Mutating a minibinder against an Agrococcus DUF1801 protein

The target is a DUF1801 domain-containing protein from Agrococcus.

Target sequence: MADLDAVAARLTALLDRYRPELVDGAIHGVPAWVWPGATGHDYFAALKRNRADVGVYLIIMDRYPDDLALASPPLQARRTGRATLSFRALDDELERELAGLLDRLLVRYRAEHGG

Starting minibinder: MSESVERAIEEEKELLRRLRKFFSEEELRRRLEEIIEAYEEALKRASEAIEELKKNDSFRKSPEGEVIIDAYVESSVAVQVIISRIRSLLRRLR

Backbone model:
């Protein structure tokens, strides 16, 4: 059994690196990181601790699939949907790869909001 | 501006130009807004239904309840991808 609370905490810390540029939001009753003033479904990332994994939802990843394609095969294998990554465990290498992916996707997200 | 973002914008503008053989710009804006409104209403109604189910603690904490709630979240994200794509197109019409 993976320690999903620890995985969620590490993933939260990665996304919190973008504060205060990104602010708090909530989508489906789960925490989200959003551009200030964005509403509805225009979030950068959302994170949900599920029974068997931790889901990271990245709408921007669907629009710019090349950014994930630059990542290592282990990170690419975490994709379970067009905008979904699933983590059952998080080692330092996977976390480093994800940090890079998030940085690349934030460039896209920022550009779409005139940032 | 990122080159990939600029390319994505140009691709959206090109799609809209091709759609003009079927619809005026005014009609495209109206139709795209109607689609977003329909999806947003569906998400709102589904969210309300799921929150009602969650009031049953035995269900919410059960393995079965977790499967249903997880499926709802995943399907909602898929709908949000669609809404995001359509909103991006609408931004090109302004």
């Amino acid at each position: 059994m993976a320690d999903l609370d620890a995985v969620a905490a590490r993933l939260t810390a990665l996304l919190d690196r973008y504060r205060p540029e990104l602010v708090d939001g909530a989508i489906h009753g789960v925490p989200a990181w959003v551009w200030p003033g964005a509403t509805g479904h225009d979030y950068f990332a959302a994170l949900k601790r599920n029974r068997a994994d931790v889901g990271v939802y990245l709408i921007i990843m669907d629009r710019y699939p090349d950014d994930l394609a630059l990542a290592s095969p282990p990170l690419q294998a975490r994709r379970t949907g067009r905008a979904t990554l699933s983590f059952r465990a998080l080692d330092d290498e996977l976390e480093r790869e994800l940090a890079g992916l998030l940085d690349r996707l934030l460039v896209r997200y920022r550009a779409e909001h005139g940032g | 501006m990122s080159e990939s973002v600029e390319r994505a914008i140009e691709e959206e503008k090109e799609l809209l130009r091709r759609l003009r053989k079927f619809f005026s710009e005014e009609e495209l804006r109206r139709r795209l807004e109607e689609i977003i409104e329909a999806y947003e209403e569906a998400l709102k109604r589904a969210s309300e239904a799921i929150e009602e189910l969650k009031k049953n603690d035995s269900f919410r904490k059960s393995p079965e309840g977790e499967v249903i709630i997880d499926a709802y979240v995943e399907s909602s994200v898929a709908v949000q991808v669609i809404i995001s794509r359509i909103r991006s197109l609408l931004r090109r019409l302004r």

Every structure and outcome here is computed, with a prediction model's score standing in for laboratory measurement.

The first mutant is A8→L + D70→S + V77→R + R87→L. In the starting binder, A8 touches target Y64, D70 forms a salt bridge with target K48, V77 rests on target Y57, and R87 grazes target H41. Predicted affinity falls sharply. The model finds no reliable placement for the binder. Losing a salt bridge and putting a bulky charge beside an aromatic ring are plausible causes, though neither is isolated.

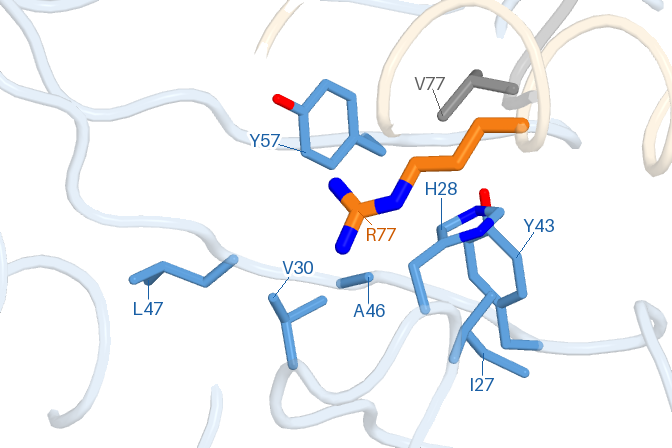
V77→R, overlaid on the earlier pose near target Y43 and Y57, with the old side chain gray, the new one orange and target residues blue. Here and below, any dashes link polar atoms that lie close in one sampled model; the text goes by what most predictions agree on, which may be fewer bonds.

V5→Y + E12→D + L43→R + S76→Y alters V5's packing against target Y64, R108 and A111, E12's salt bridge to target R63, L43's contact with target H41, and S76's light touch on target H28. It ranks far below the starting design. The pose is again uncertain; the larger side chains may not fit.

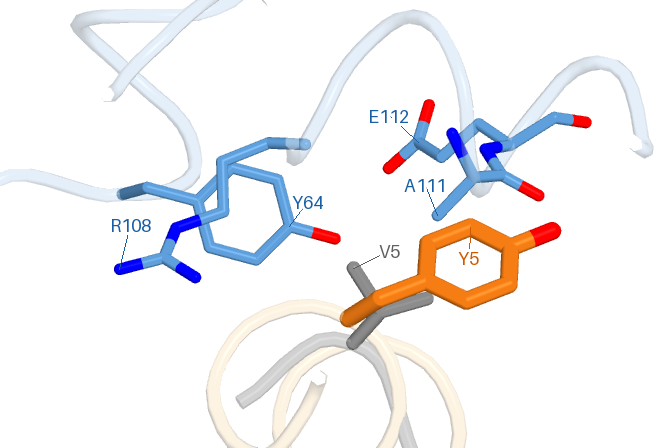
V5→Y, overlaid on the earlier pose near target Y64, R108 and A111.

Q80→N shortens a side chain that hydrogen bonds to target H28, H41 and Y43. Predicted affinity is about the same, and the starting design stays. N80 keeps only the bond to H41, but new packing of N80 on target I59 and binder E40 on target H41 may compensate.

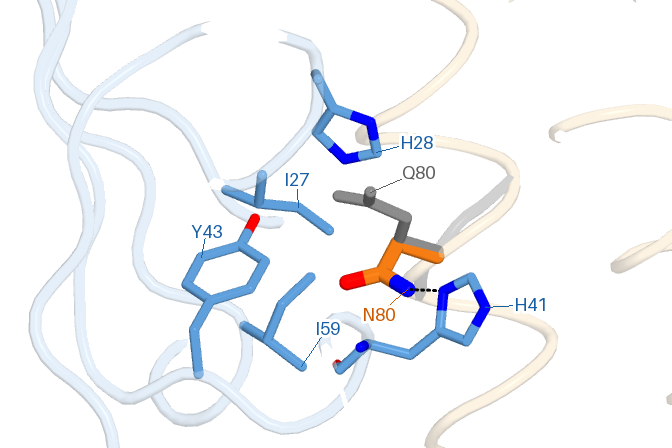
Q80→N among target H28, H41, Y43 and I59.

V5→A + S76→A + A78→E trims the valine on target Y64, R108 and A111, replaces the serine grazing target H28, and adds charge at a position without a steady partner. The mutant ranks higher and becomes the best design so far. A5 retains only target Y64, while A76 packs against target H28 and bonds to it through the backbone. E78 gains a salt bridge and hydrogen bond with target R82. These gains may outweigh the losses along the binder's first helix, but no single mutation can be credited.

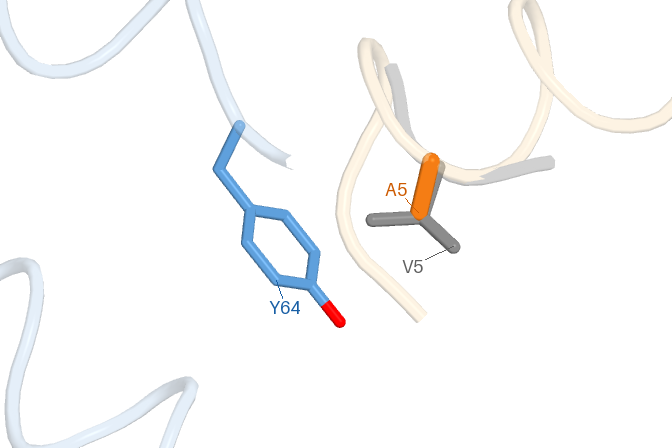
V5→A beside target Y64, with the old binder overlaid on the new pose.

Q80→D replaces a glutamine that now hydrogen bonds only to target H41 and packs against H41 and I59. Predicted affinity rises, and the mutation is carried forward. D80 hydrogen bonds to target H28, H41 and Y43, packing against all three and I59. Since the similarly sized asparagine made little difference earlier, the likely advantage is the charged carboxylate, a strong acceptor for histidine and tyrosine donors.

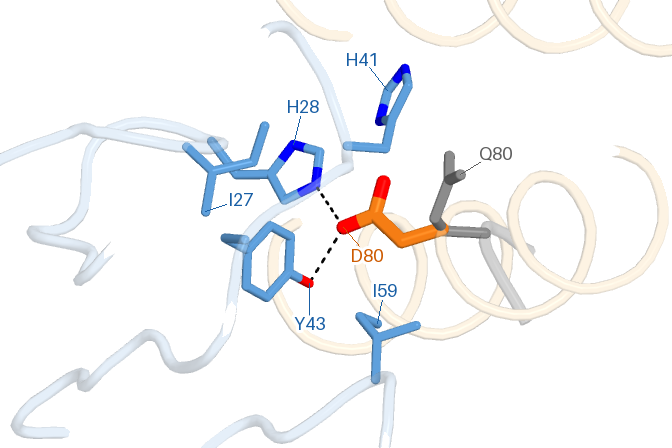
Q80→D among target H28, H41, Y43 and I59.

In S4→L + V73→W + V81→N, the outgoing S4 hydrogen bonds to target D66, V73 lies against target K48 and Y57, and V81 touches target D62. This is a much poorer predicted binder than the best design so far. L4 moves to target R108, W73 also reaches target I27, H28 and V30, and N81 bonds to target D62. The added contacts do not explain the decline.

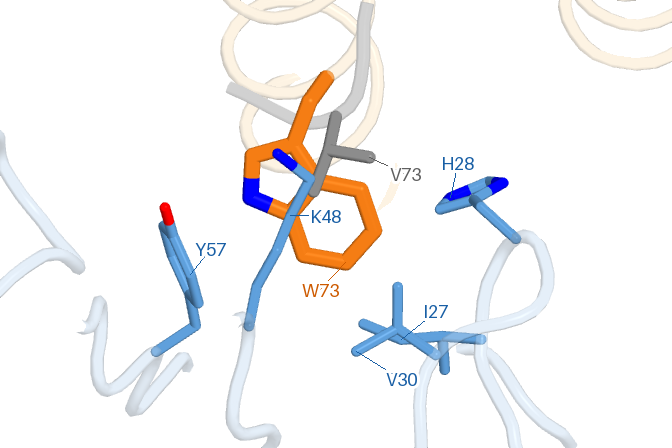
V73→W near target I27, H28, V30, K48 and Y57.

E40→Y + P63→Y + V73→Y + E78→R changes the same valine, along with E40, P63 and E78, which brush target H41, R51 and R82 respectively. The mutant is far inferior by the score. All three tyrosines find packing partners, but R78 has none, and binder D80 loses its packing on target H41. Crowding at position 73, or repulsion between R78 and target R82, could be responsible.

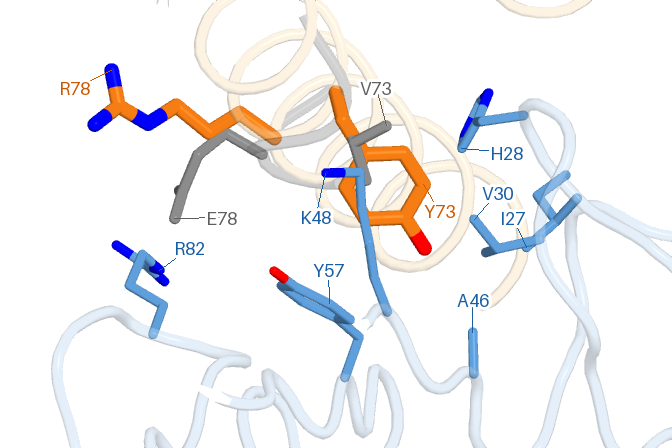
V73→Y + E78→R with target H28, K48, Y57 and R82.

E40→L alone replaces the glutamate that skims target H41. The ranking hardly moves, and the mutation is not kept. Leucine packs against that histidine, but the extra contact appears to add little.

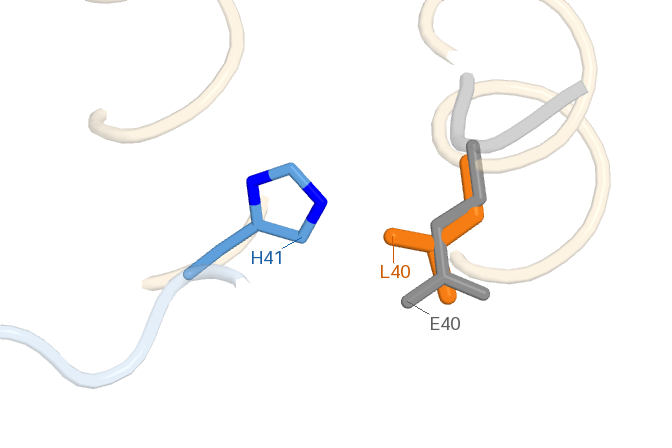
E40→L beside target H41.

Y72→Q + V81→E + S84→L changes the valine on target D62 and two marginal contacts, Y72 with target H28 and S84 with target I59 and R63. Predicted affinity drops steeply. The pose shifts: E81 bonds to the backbone of target R82 and A83, L84 packs against target I59, D62 and R82, and binder S4 and A5 lose their contacts. The new interactions seem to come at the expense of the existing fit.

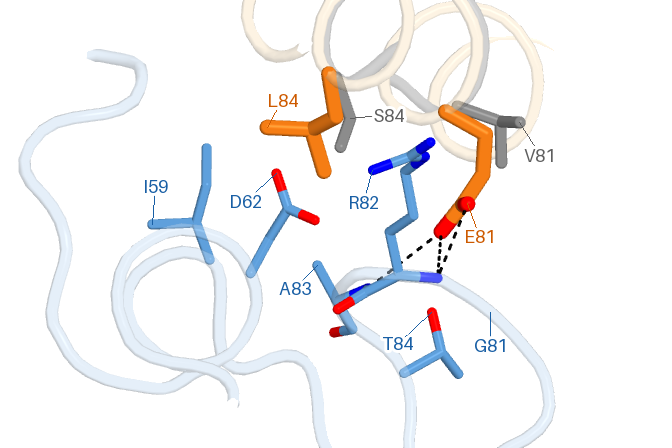
V81→E + S84→L near target D62, R82 and A83, with the old binder overlaid on the new pose.

V73→G + A76→I + V77→E alters both valines on target Y57 and the alanine on target H28. The mutant is predicted to bind much more weakly. In a shifted pose, G73 has no steady contact, I76 stays on target H28, and E77 bonds to target R82, A83 and T84. Stripping the nonpolar cover from target Y57 probably costs more than these bonds return.

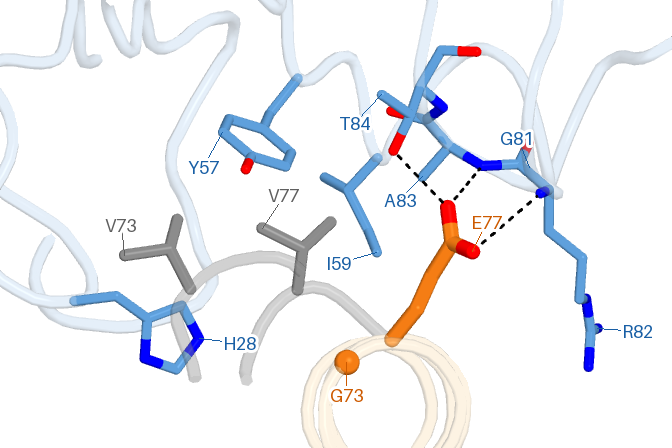
V77→E + V73→G with target Y57, R82, A83 and T84.

S4→W + Y72→V + V73→Y + I83→H replaces residues that respectively bond to target D66, graze target H28, cover target K48 and Y57, and touch target H41. It ranks far lower. W4 settles against target Y64 and R108, and Y73 adds target H28 and V30, while V72 and H83 have no steady partners. Another aromatic at 73 accompanying a large decline suggests limited room, although lost packing around target H41 could also matter.

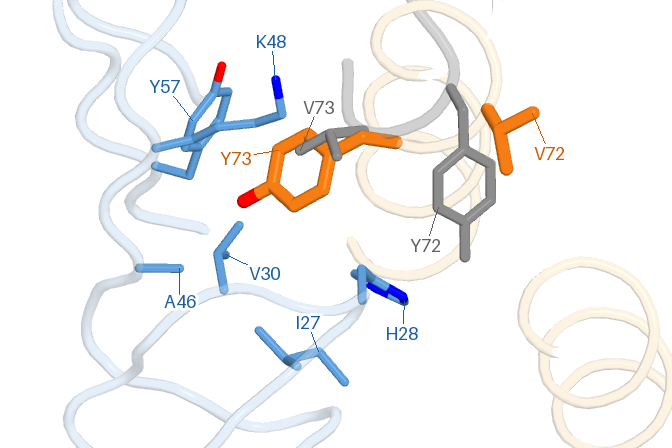
V73→Y + Y72→V near target H28, V30, K48 and Y57.

In E41→R + D70→L + A76→I + R85→K, binder E41 has no steady partner, D70 pairs with target K48 and bonds to the backbone of target R51, A76 touches target H28, and R85 holds target D62. Predicted affinity falls. R41 stays free and I76 stays on target H28, but L70 only packs against target N50. K85 keeps the salt bridge to target D62 without arginine's bond to its backbone. The lost polar interactions are a likely cause.

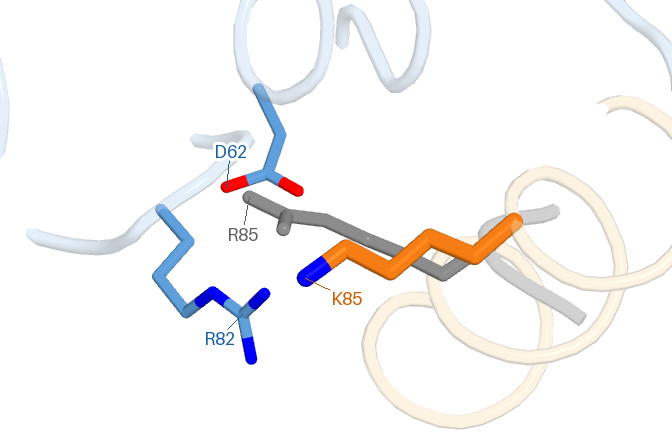
R85→K beside target D62 and R82.

S4→H exchanges the serine that hydrogen bonds to target D66. The mutant is about level with the best design so far, which stays in place. Histidine makes the same bond and packing contact, which may be why so little changes.

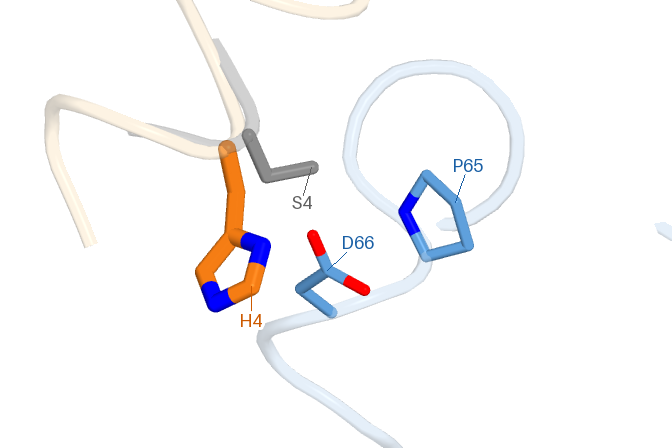
S4→H beside target P65 and D66.

S4→N + A8→D + V73→Q + V77→L changes that serine, an alanine grazing target R63, and both valines on target Y57. The result is a far poorer predicted binder. N4 and D8 scarcely reach the target. Q73 leaves target Y57 and bonds to the backbone of target H28, while L77 spreads over target H28, Y43 and Y57. Binder D70 loses its hold on target N50 and R51, so the longer side chains may disturb how the helix sits.

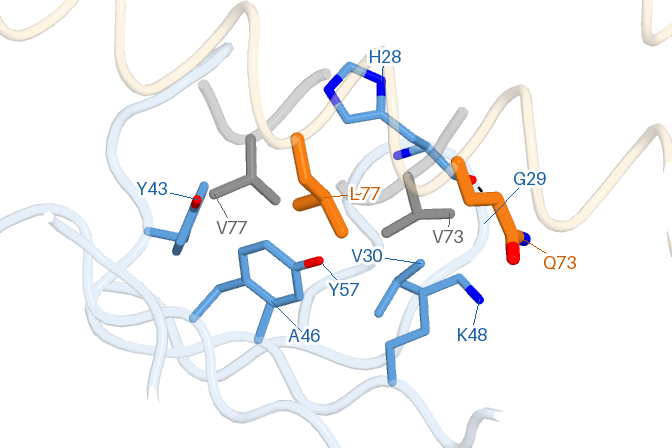
V77→L + V73→Q near target H28, Y43, K48 and Y57.

A5→E + V77→L + E78→W + D80→A replaces A5 on target Y64, V77 on target Y57, E78 near target R82, and the aspartate bonded to target H28, H41 and Y43. By the score, it is greatly inferior. E5 gains a salt bridge to target R108 and L77 adds target I27 and Y43, but W78 finds no partner. A80 cannot make the aspartate's hydrogen bonds, probably a major part of the loss.

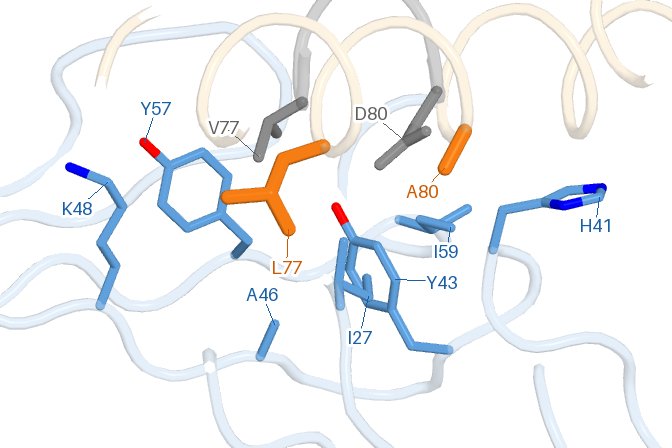
D80→A + V77→L with target H41, Y43, Y57 and I59.

V81→E on its own replaces the valine resting against target D62. Predicted affinity falls a long way. E81 packs against target I59 and A83 and bonds to the latter's backbone, but its negative charge sits close to target D62. Repulsion, or the rearrangement needed to escape it, would fit both this mutant and the earlier one carrying E81.

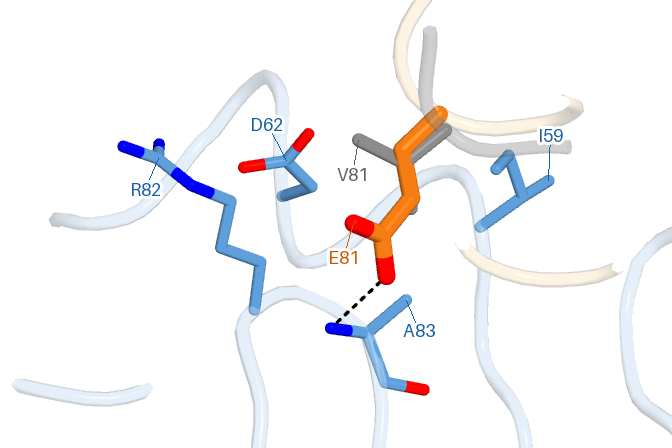
V81→E among target I59, D62, R82 and A83.

In S2→D + K21→E + E66→Q + S88→A, binder S2 grazes target R108, K21 has no steady contact, E66 lies against target R51, and S88 hydrogen bonds to target R63. The mutant is predicted to bind more tightly, and all four mutations are kept. D2 forms a salt bridge with target R108, E21 remains free, and Q66 and A88 preserve the packing at their positions. The new charge pair is a plausible contributor, though it is not tested alone.

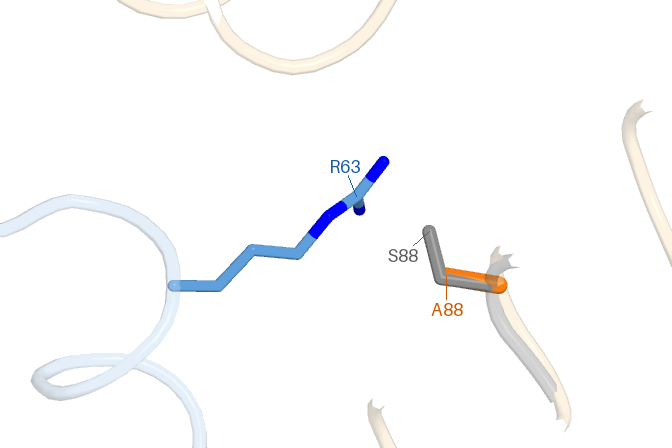
S88→A beside target R63.

The best design overall ranks far above the start and carries S2→D + V5→A + K21→E + E66→Q + S76→A + A78→E + Q80→D + S88→A.

Final sequence: MDESAERAIEEEKELLRRLREFFSEEELRRRLEEIIEAYEEALKRASEAIEELKKNDSFRKSPEGQVIIDAYVESAVEVDVIISRIRALLRRLR

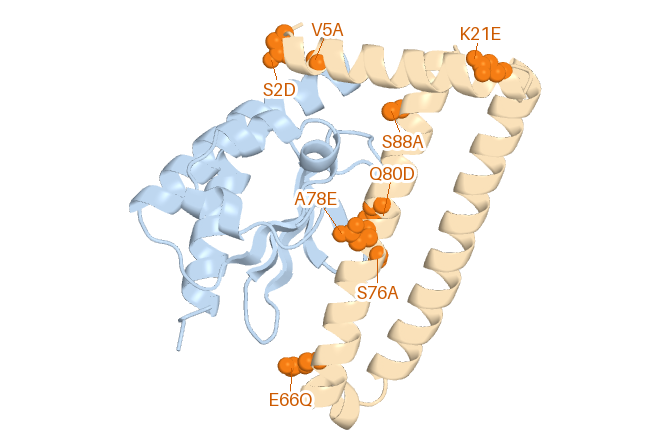
The final complex, with the target pale blue, the binder pale orange and the side chains that differ from the start as orange spheres.

The predictions favor a binder whose fourth helix carries most of the interface. The clearest preference, and the only gain traced to one mutation, is aspartate at binder position 80, facing target H28, H41 and Y43. Around it they favor compact nonpolar residues: valines at 73 and 77 on target Y57, alanine at 76 on target H28, and valine at 81 on target D62. Complementary charges complete the fit, with binder D70, R85 and D2 meeting target K48, D62 and R108 respectively, though this evidence comes from combined mutations.

Histidine at binder position 4 and leucine at 40 are tolerated without benefit. The predictions disfavor glutamate at 81 and, less certainly, aromatics, glutamine or glycine at 73, larger or charged residues at 77, isoleucine at 76, and removal of either aspartate at 70 or 80. Several mutants gain contacts yet rank far lower, so each new contact is best weighed against what it displaces.